# Tuning a nanobody against a bacterial thioredoxin-like protein

The starting design is a 122-residue nanobody set against a helix and nearby loops of its target, a bacterial thioredoxin-like fold domain-containing protein. All structures and outcomes here are computed rather than measured, so real binding may differ.

Target sequence: MVEIKILGPGCSKCKVTESQVRRVVSELNRSDISIIKVDKIEEIMKYNIMSTPALVINGIVKSVGRVPSTEQIIHFINEAS

Starting design: QVQLAESGGGLVQAGGSLRLSCAASGRTFIMGMVGWFRQAPGKERDFVAGIIWSEGSTYYADSVKGRFTITRDNYKNTLYLQMDSLKPEDTAVYYCKGAFLIIETGEPISVWGQGTLVTVSS

Co-folded model of the target and the binder:
């Protein structure tokens, strides 16, 4: 079971990151992946991160302040599987 | 370690203004996401306003939009909240909260201030 949280209050990088994650997950065709968008700044502030977007997989922060590549996203998902 | 110290609270009449300050001090750090929260008597602590320090992007609770303004001073490592058109329902203890990266260790930490009381009389 892989839980992906996308932390971002709606900046342009946040939108691109969300789009890339959803596309990768769609292409993987796995039923054990869930995607949760965290878009309220007060909730994001609970994660001890310095900026957005952030990608949190199974509670572990994988990327902060940048748009991860599709290859990185696949790697993070496989790492958590 | 990093400490946050709020100041500027007090008693003010409805329609008045106050400016809160939140000064960060301690070990060498980089500021991340910082903001103001408030807790009225008998209520949960609620978000008021936030800023992403490096970008300057600001965010506000709906109940304060247009009345409150969050700002920062990079030189002083200080967060401000300008509160205008104050209402009795703004009465609360105001807390600042921030995320910091400790330069020496690379460790991210989160810190709350001790709070400053704002009382708005009718």
């Amino acid at each position: 079971m892989v839980e992906i949280k996308i932390l971002g209050p709606g900046c342009s990088k946040c939108k691109v990151t969300e789009s890339q994650v959803r596309r990768v997950v769609s292409e993987l065709n796995r039923s054990d992946i869930s995607i949760i968008k965290v878009d309220k700044i007060e909730e994001i502030m609970k994660y001890n991160i310095m900026s957005t977007p952030a990608l949190v997989i199974n509670g572990i922060v994988k990327s902060v302040g940048r748009v991860p590549s599709t290859e990185q996203i696949i790697h993070f998902i496989n790492e958590a599987s | 370690q990093v400490q946050l110290a709020e100041s500027g609270g007090g008693l003010v009449q409805a329609g008045g203004s106050l400016r809160l300050s939140c000064a960060a001090s301690g070990r060498t750090f980089i500021m991340g996401m910082v903001g103001w929260f408030r807790q009225a008597p008998g209520k949960e602590r609620d978000f008021v306003a936030g800023i992403i320090w490096s970008e300057g992007s600001t965010y506000y609770a709906d109940s304060v939009k247009g009345r409150f303004t969050i700002t920062r001073d990079n030189y002083k490592n200080t967060l401000y909240l300008q509160m205008d058109s104050l209402k009795p329902e703004d009465t609360a203890v105001y807390y600042c909260k921030g995320a910091f990266l400790i330069i020496e260790t690379g460790e991210p930490i989160s810190v709350w201030g001790q709070g400053t009381l704002v009382t708005v009389s009718s």

Residues are numbered sequentially along each chain, not by an antibody scheme. Target residues are always labelled as such, and all others belong to the binder.

The starting interface is mostly hydrophobic. Met33 in CDR1 lies against target Ile41, Ile44, Met45, Ile49 and Thr52, while Ile30 in CDR1 and Leu101 in CDR3 meet target Met50. From the framework, Phe37 touches target Glu42 and Met45, and Phe47 touches target Ile41 and Glu42. In CDR2, Ile52 and Tyr59 rest on target Ile41, Tyr59 also reaches target Pro9, and Glu55 hydrogen-bonds to target Ser51.

Each design below is made from, and compared with, the best one so far, called the parent.

## 1. Trp53Val

Which better describes the modelled Trp53Val design: a stronger binder than the parent, or a weaker one?

Prediction: Neither; it binds about equivalently. Position 53 in CDR2 has no lasting target contact with either side chain, which may be why the large ring is dispensable. Elsewhere, Ser54 gains a hydrogen bond to target Ser51 and Met33 trades target Ile41 for target Met50. The parent stays.

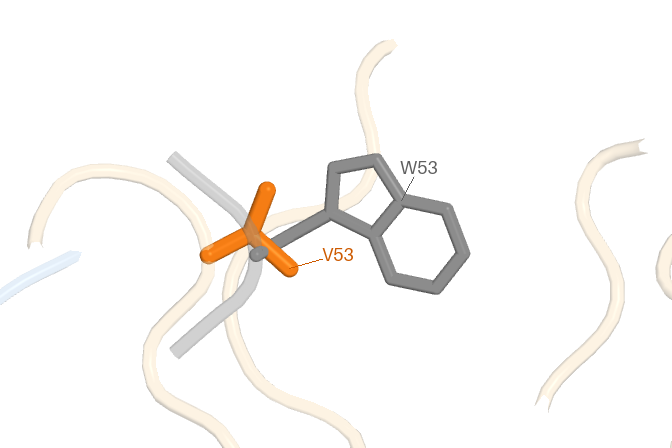
Trp53Val, with the old side chain gray and the new one orange; target residues, blue in close-ups, are too distant to appear here. Here and below, any dashes link polar atoms that lie close in one sampled model; the text counts only contacts that most of the models share.

## 2. Gly32Lys

Does Gly32Lys weaken predicted binding?

Prediction: Yes, greatly. Gly32 in CDR1 only grazes target Met50, yet with lysine there the binder cannot be placed reliably. Glycine may provide clearance or a backbone shape that lysine cannot. The mutation is dropped.

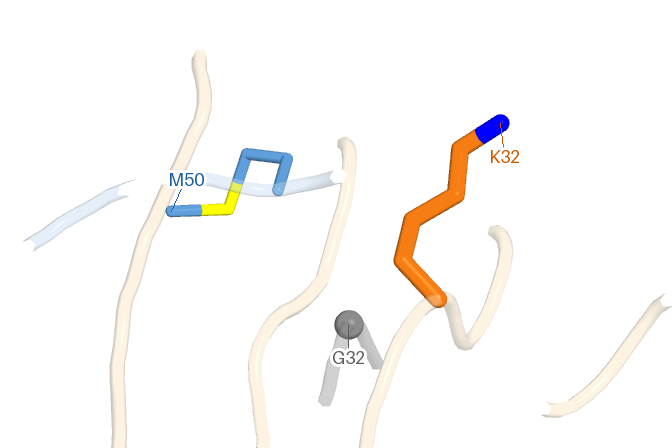
Gly32Lys beside target Met50.

## 3. Ile30Thr/Ser110Asp

Is Ile30Thr/Ser110Asp expected to bring a gain in affinity?

Prediction: No, affinity is essentially unchanged. Thr30, branched like isoleucine but more polar, keeps the contact with target Met50. In CDR3, Asp110 skims target Asn48 just as serine does, so the added charge finds no firm partner. Neither mutation is kept.

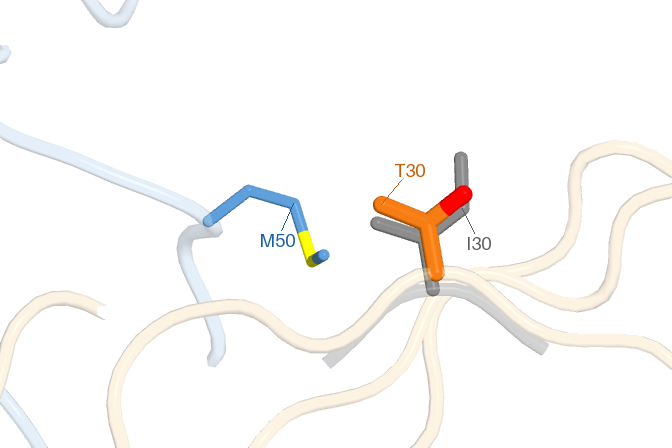
Ile30Thr beside target Met50.

## 4. Leu101Phe/Pro108Leu

After Leu101Phe/Pro108Leu, does the modelled binder hold the target more or less avidly?

Prediction: Apparently neither; binding looks unchanged. Phe101 takes over leucine's contact with target Met50. In CDR3, Pro108 hardly reaches target Asn48, whereas Leu108 makes a backbone hydrogen bond to it and touches target Met50. Met33 also gains a backbone-to-backbone bond with target Met50. The contacts do not explain the lack of benefit, and the parent stays.

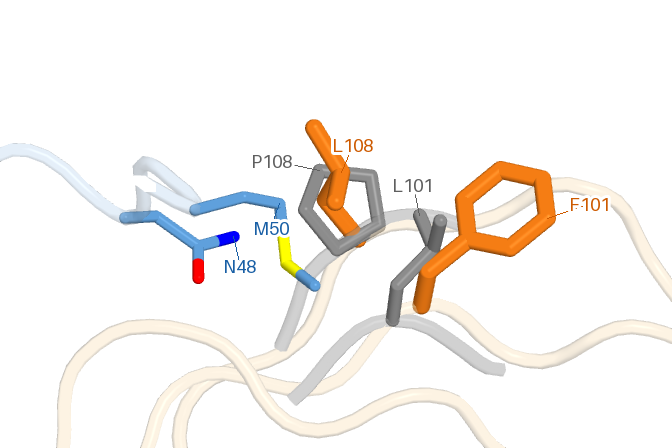
Leu101Phe/Pro108Leu with target Asn48 and Met50.

## 5. Met31Val/Gly32Leu

Is Met31Val/Gly32Leu predicted to make a stronger binder than the parent, or a weaker one?

Prediction: A much weaker one. Both original CDR1 residues only brush target Met50, and the mutated binder has no dependable placement. Design 2 makes the loss of glycine the likelier cause, though Met31Val may contribute. Both are discarded.

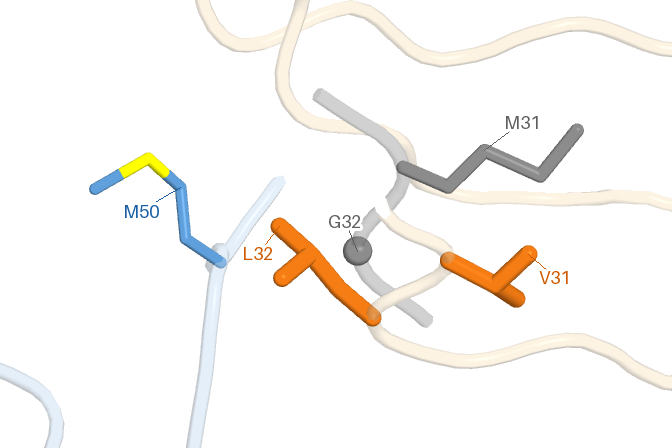
Met31Val/Gly32Leu near target Met50.

## 6. Pro108Val

Does Pro108Val weaken computed binding?

Prediction: No, it strengthens it. In place of proline's glancing contact, Val108 makes a backbone hydrogen bond to target Asn48 and nestles against target Asn48 and Met50. Further backbone bonds link Ser110 to target Asn48 and Met33 to target Met50.

Replacing proline frees a backbone NH, which may help. However, Leu108 makes a similar bond in design 4 without a gain, so either the compact valine fits better or Leu101Phe masks a benefit there. This design becomes the parent.

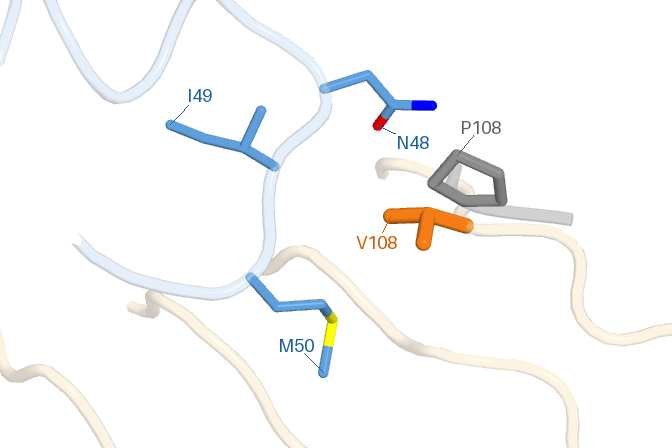
Pro108Val with target Asn48, Ile49 and Met50.

## 7. Met33Ile/Trp53Val/Leu101Arg

Does Met33Ile/Trp53Val/Leu101Arg raise predicted affinity?

Prediction: Yes, affinity improves. Ile33 still meets target Ile41, Met45, Ile49, Met50 and Ser51, but gives up target Ile44 and Thr52 and the backbone bond. Arg101 stays against target Met50, plausibly through its hydrocarbon stem, and Val53 makes no stable contact. Ser54 replaces Glu55 in hydrogen-bonding to target Ser51.

The stiffer isoleucine may suit this hydrophobic patch, but no single mutation can take the credit. All three pass into the new parent.

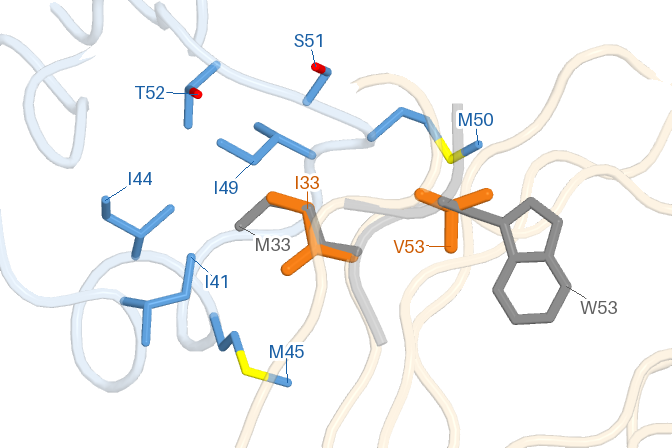
Met33Ile/Trp53Val with target residues including Ile41, Met45, Ile49 and Met50.

## 8. Gly32Asn/Tyr59Lys/Ala99Val

After Gly32Asn/Tyr59Lys/Ala99Val, is the nanobody expected to bind more or less avidly?

Prediction: Far less avidly, it seems. Asn32 gains a hydrogen bond to the backbone of target Met50, and Lys59 keeps tyrosine's contacts with target Pro9 and Ile41. In CDR3, Val99 presses on target Met45 and Asn48, where alanine sits loosely. Yet Ile33 loses target Ile41 and Ser51, suggesting that the new contacts cost central packing. The parent stays.

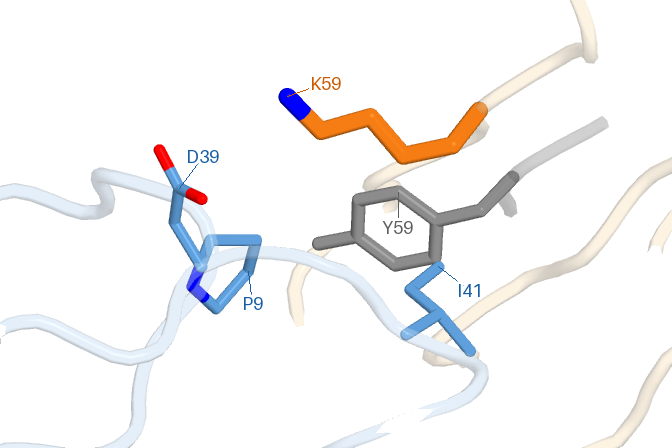
Tyr59Lys with target Pro9, Asp39 and Ile41.

## 9. Gly35Met/Ala99Val/Val108Thr

Which better describes the modelled Gly35Met/Ala99Val/Val108Thr design: stronger than the parent, or weaker?

Prediction: Weaker. Met35 in CDR1 reaches target Ile41, Glu42 and Met45, much more than glycine does, and Val99 also meets target Met45. Meanwhile Ile33, Phe37 and Lys97 of CDR3 all lose their hold on that methionine, so the larger side chains may be displacing useful neighbours. Thr108 also lacks valine's backbone bond to target Asn48. The design is set aside.

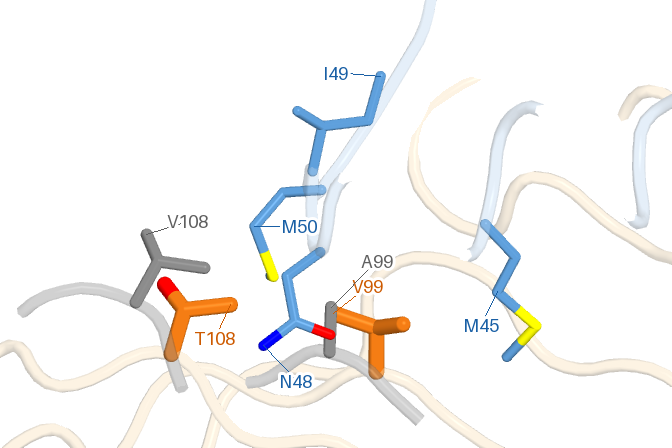
Ala99Val/Val108Thr with target Met45, Asn48, Ile49 and Met50.

## 10. Ile33Leu/Ala99Asn

Does Ile33Leu/Ala99Asn weaken predicted binding?

Prediction: Yes, it does. Asn99 gains hydrogen bonds to the backbone of target Met45, Tyr47 and Ile49, but Lys97 loses its bond to target Met45. Leu33, branching differently from isoleucine, lets go of target Ile41 and Ile49. The new bonds may not repay the lost packing and the cost of burying a polar amide. Neither mutation is kept.

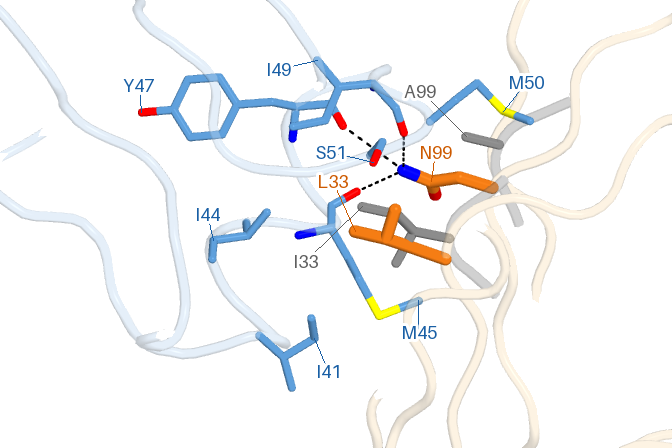
Ile33Leu/Ala99Asn with target residues including Ile41, Met45, Tyr47 and Ile49.

## 11. Val108Thr/Ser110Gly

Is Val108Thr/Ser110Gly expected to bring a gain in affinity?

Prediction: Yes, affinity improves. Both positions give up their hydrogen bonds to target Asn48, although Thr108 still touches target Met50. In exchange, Lys97 bonds to target Asn48 and Ala99 settles against target Asn48 and Ile49.

A flexible glycine may let CDR3 seat more closely, but neither mutation is tested alone. This design becomes the parent.

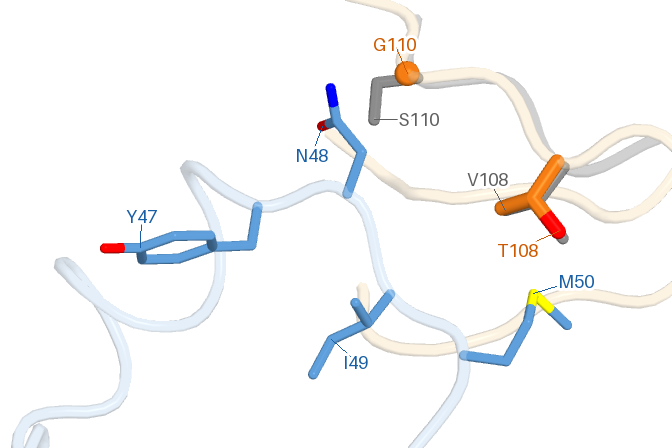
Val108Thr/Ser110Gly with target Tyr47, Asn48, Ile49 and Met50.

## 12. Gly32Lys

After Gly32Lys in this parent, does the modelled binder hold the target more or less avidly?

Prediction: Much less avidly, it seems. Lys32 leans on target Met50 more than glycine does, but Ile30 loses that residue and Ile33 loses target Ile41 and Met45. This lone mutation suggests that a side chain here pushes CDR1 out of position. It is dropped.

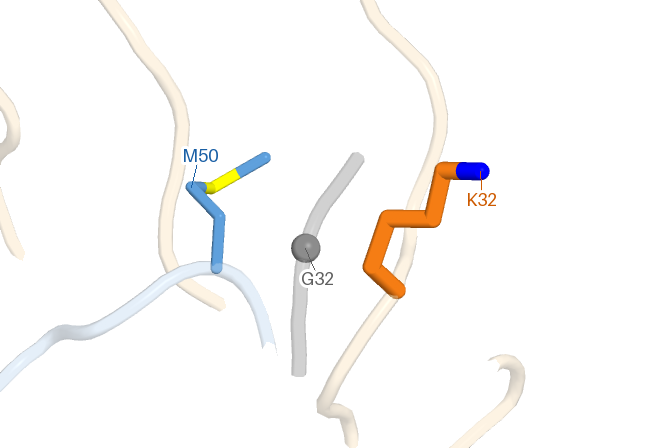
Gly32Lys next to target Met50.

## 13. Gly32Leu/Arg101Leu/Gly110Ala

Is Gly32Leu/Arg101Leu/Gly110Ala predicted to make a stronger binder than the parent, or a weaker one?

Prediction: A far weaker one. In the parent, Arg101 rests on target Met50 and both glycines make only faint contact. The new complex is too uncertain for its contacts to be read. Losing Gly32 is the main suspect, though the other mutations cannot be cleared. The parent stays.

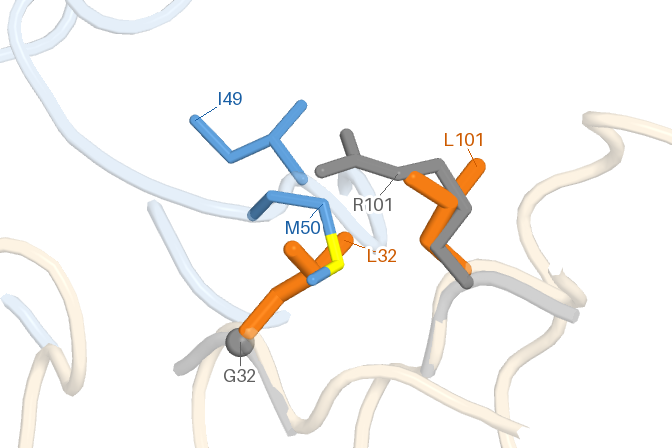
Gly32Leu/Arg101Leu, overlaid on the parent's pose, with target Ile49 and Met50.

## 14. Ile33Thr/Lys97Glu/Phe100Gln

Does Ile33Thr/Lys97Glu/Phe100Gln weaken computed binding?

Prediction: Yes, severely. Of isoleucine's partners, the smaller, polar Thr33 keeps only target Ile49, adding a bond to its backbone. Glu97 loses lysine's hydrogen bonds to target Met45 and Asn48, as expected when a donor becomes an acceptor. Position 100 remains marginal to target Met50. Lost packing and lost bonds may both matter, and the design is discarded.

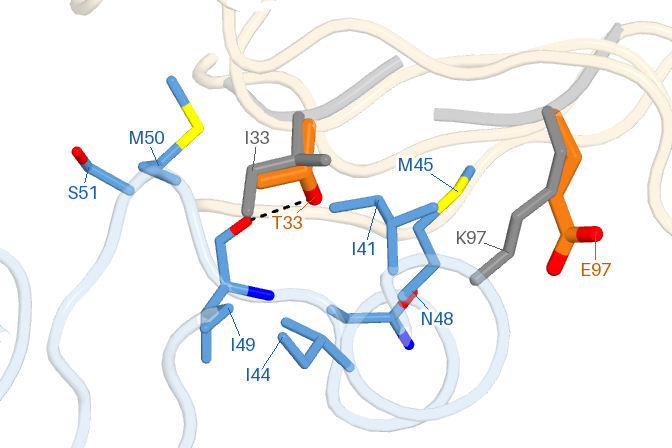
Ile33Thr/Lys97Glu with target residues including Met45, Asn48 and Ile49.

## 15. Ile52Phe/Ala99Ser

Does Ile52Phe/Ala99Ser raise predicted affinity?

Prediction: No, it reduces affinity. Phe52 keeps target Ile41 but trades target Ser51 for target Pro9 and Thr52, and Ser54 loses its bond to target Ser51. Ser99 replaces alanine's packing against target Ile49 with a bond to its backbone. The ring may shift CDR2, or the hydroxyl may be costly to bury. Neither mutation is kept.

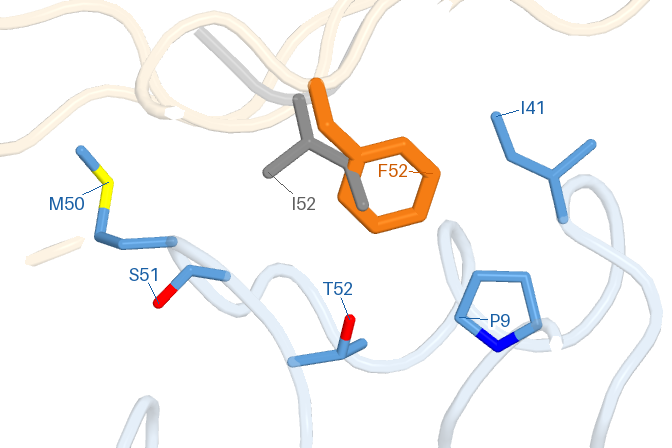
Ile52Phe with target Pro9, Ile41, Met50, Ser51 and Thr52.

## 16. Gly32Ala/Val34Phe/Ala99Leu

After Gly32Ala/Val34Phe/Ala99Leu, is the nanobody expected to bind more or less avidly?

Prediction: Far less avidly, it seems. Ala32 meets target Met50 and Leu99 reaches target Met45, which position 34 still scarcely touches. Ile33 loses target Ile41 and Ile49, and Lys97 loses its bond to target Met45. Added bulk again appears to unseat existing contacts, although the blame cannot be divided. The parent stays.

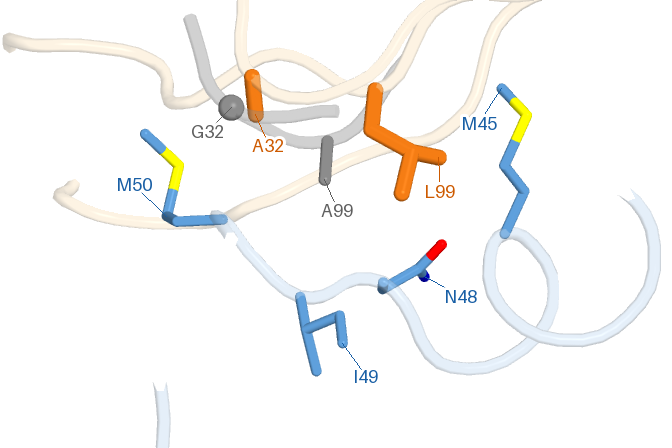
Gly32Ala/Ala99Leu with target Met45, Asn48, Ile49 and Met50.

## 17. Ile30Phe/Tyr59His/Arg101Lys

Which better describes the modelled Ile30Phe/Tyr59His/Arg101Lys design: stronger than the parent, or weaker?

Prediction: Much weaker. His59 preserves the contacts with target Pro9 and Ile41, but the cluster around target Met50 comes apart. Phe30 leaves it, Lys101 only grazes it and Ile33 loses it too. Uncovering this hydrophobic side chain is a plausible cause, and the design is set aside.

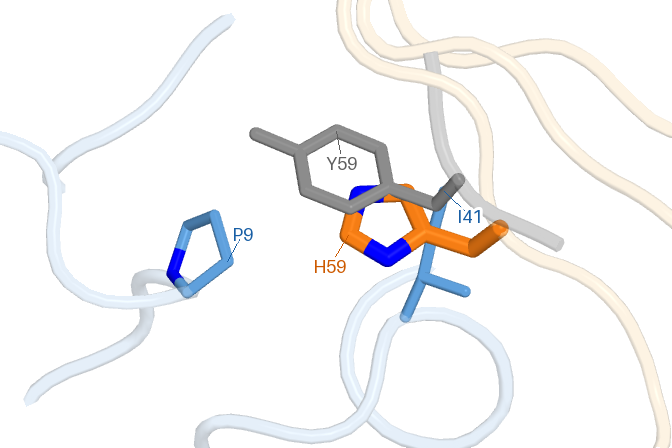
Tyr59His with target Pro9 and Ile41.

## 18. Ile33Tyr/Tyr59Ile

Does Ile33Tyr/Tyr59Ile weaken predicted binding?

Prediction: Yes, sharply. Tyr33 loses target Ile49 but reaches target Ile44 and hydrogen-bonds to target Thr52, while Ile59 retains target Pro9 and Ile41. However, Ile52 loses target Ile41 and Ser51, and Ser54 loses its hydrogen bond. The large ring at position 33 may wedge CDR2 away, though Tyr59Ile could contribute. The parent stays.

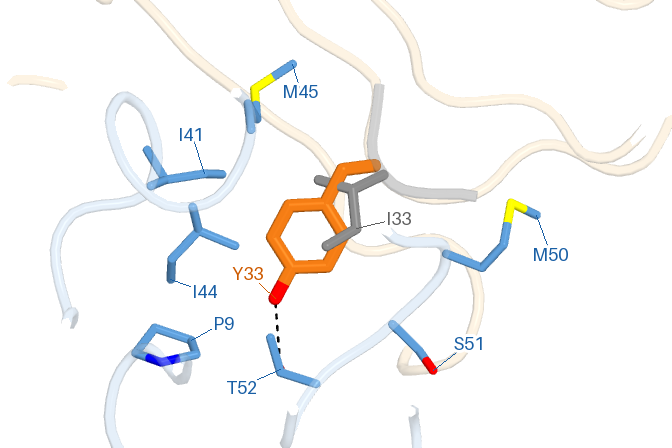
Ile33Tyr with target residues including Ile41, Ile44, Ser51 and Thr52.

## The resulting nanobody

Design 11 is the best overall. It differs from the start by Met33Ile/Trp53Val/Leu101Arg/Pro108Thr/Ser110Gly, has a confidently modelled interface and is predicted to bind far better.

Final design: QVQLAESGGGLVQAGGSLRLSCAASGRTFIMGIVGWFRQAPGKERDFVAGIIVSEGSTYYADSVKGRFTITRDNYKNTLYLQMDSLKPEDTAVYYCKGAFRIIETGETIGVWGQGTLVTVSS

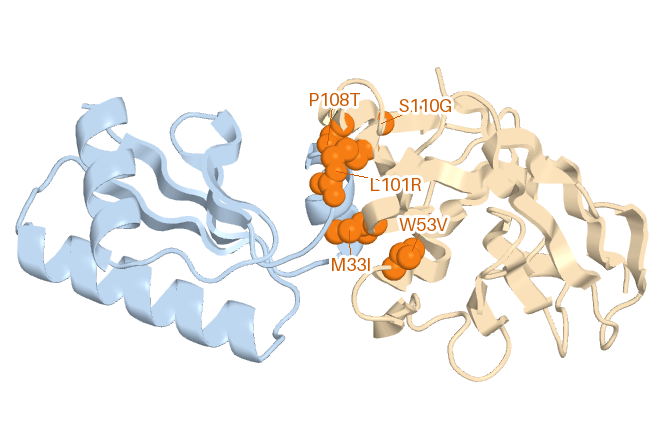
The final complex, with the target pale blue, the binder pale orange and side chains that differ from the start as orange spheres.

## What this target wants from a binder

The predictions favor hydrophobic cover for target Ile41, Met45, Ile49 and Met50. At the centre they favor a medium-sized, branched Ile33; designs with leucine, threonine or tyrosine there fare worse, though each carries other mutations. The aromatic Phe37, Phe47 and Tyr59 and the aliphatic Ile52 cover the target helix. Ile30, Arg101 and Thr108 surround target Met50, where some polarity seems acceptable as long as packing survives.

The favored polar contacts come from a long donor, Lys97, bonding to target Asn48 and the backbone of target Met45, and from a small hydroxyl, Ser54, bonding to target Ser51.

The predictions also favor staying small at Gly32 and Ala99, and perhaps at Gly110. Every design that replaces Gly32 fares far worse, and every one that replaces Ala99 loses ground, although position 99 is never changed alone. Above all, they argue against adding bulk or hydrogen bonds at the expense of the packing around Ile33.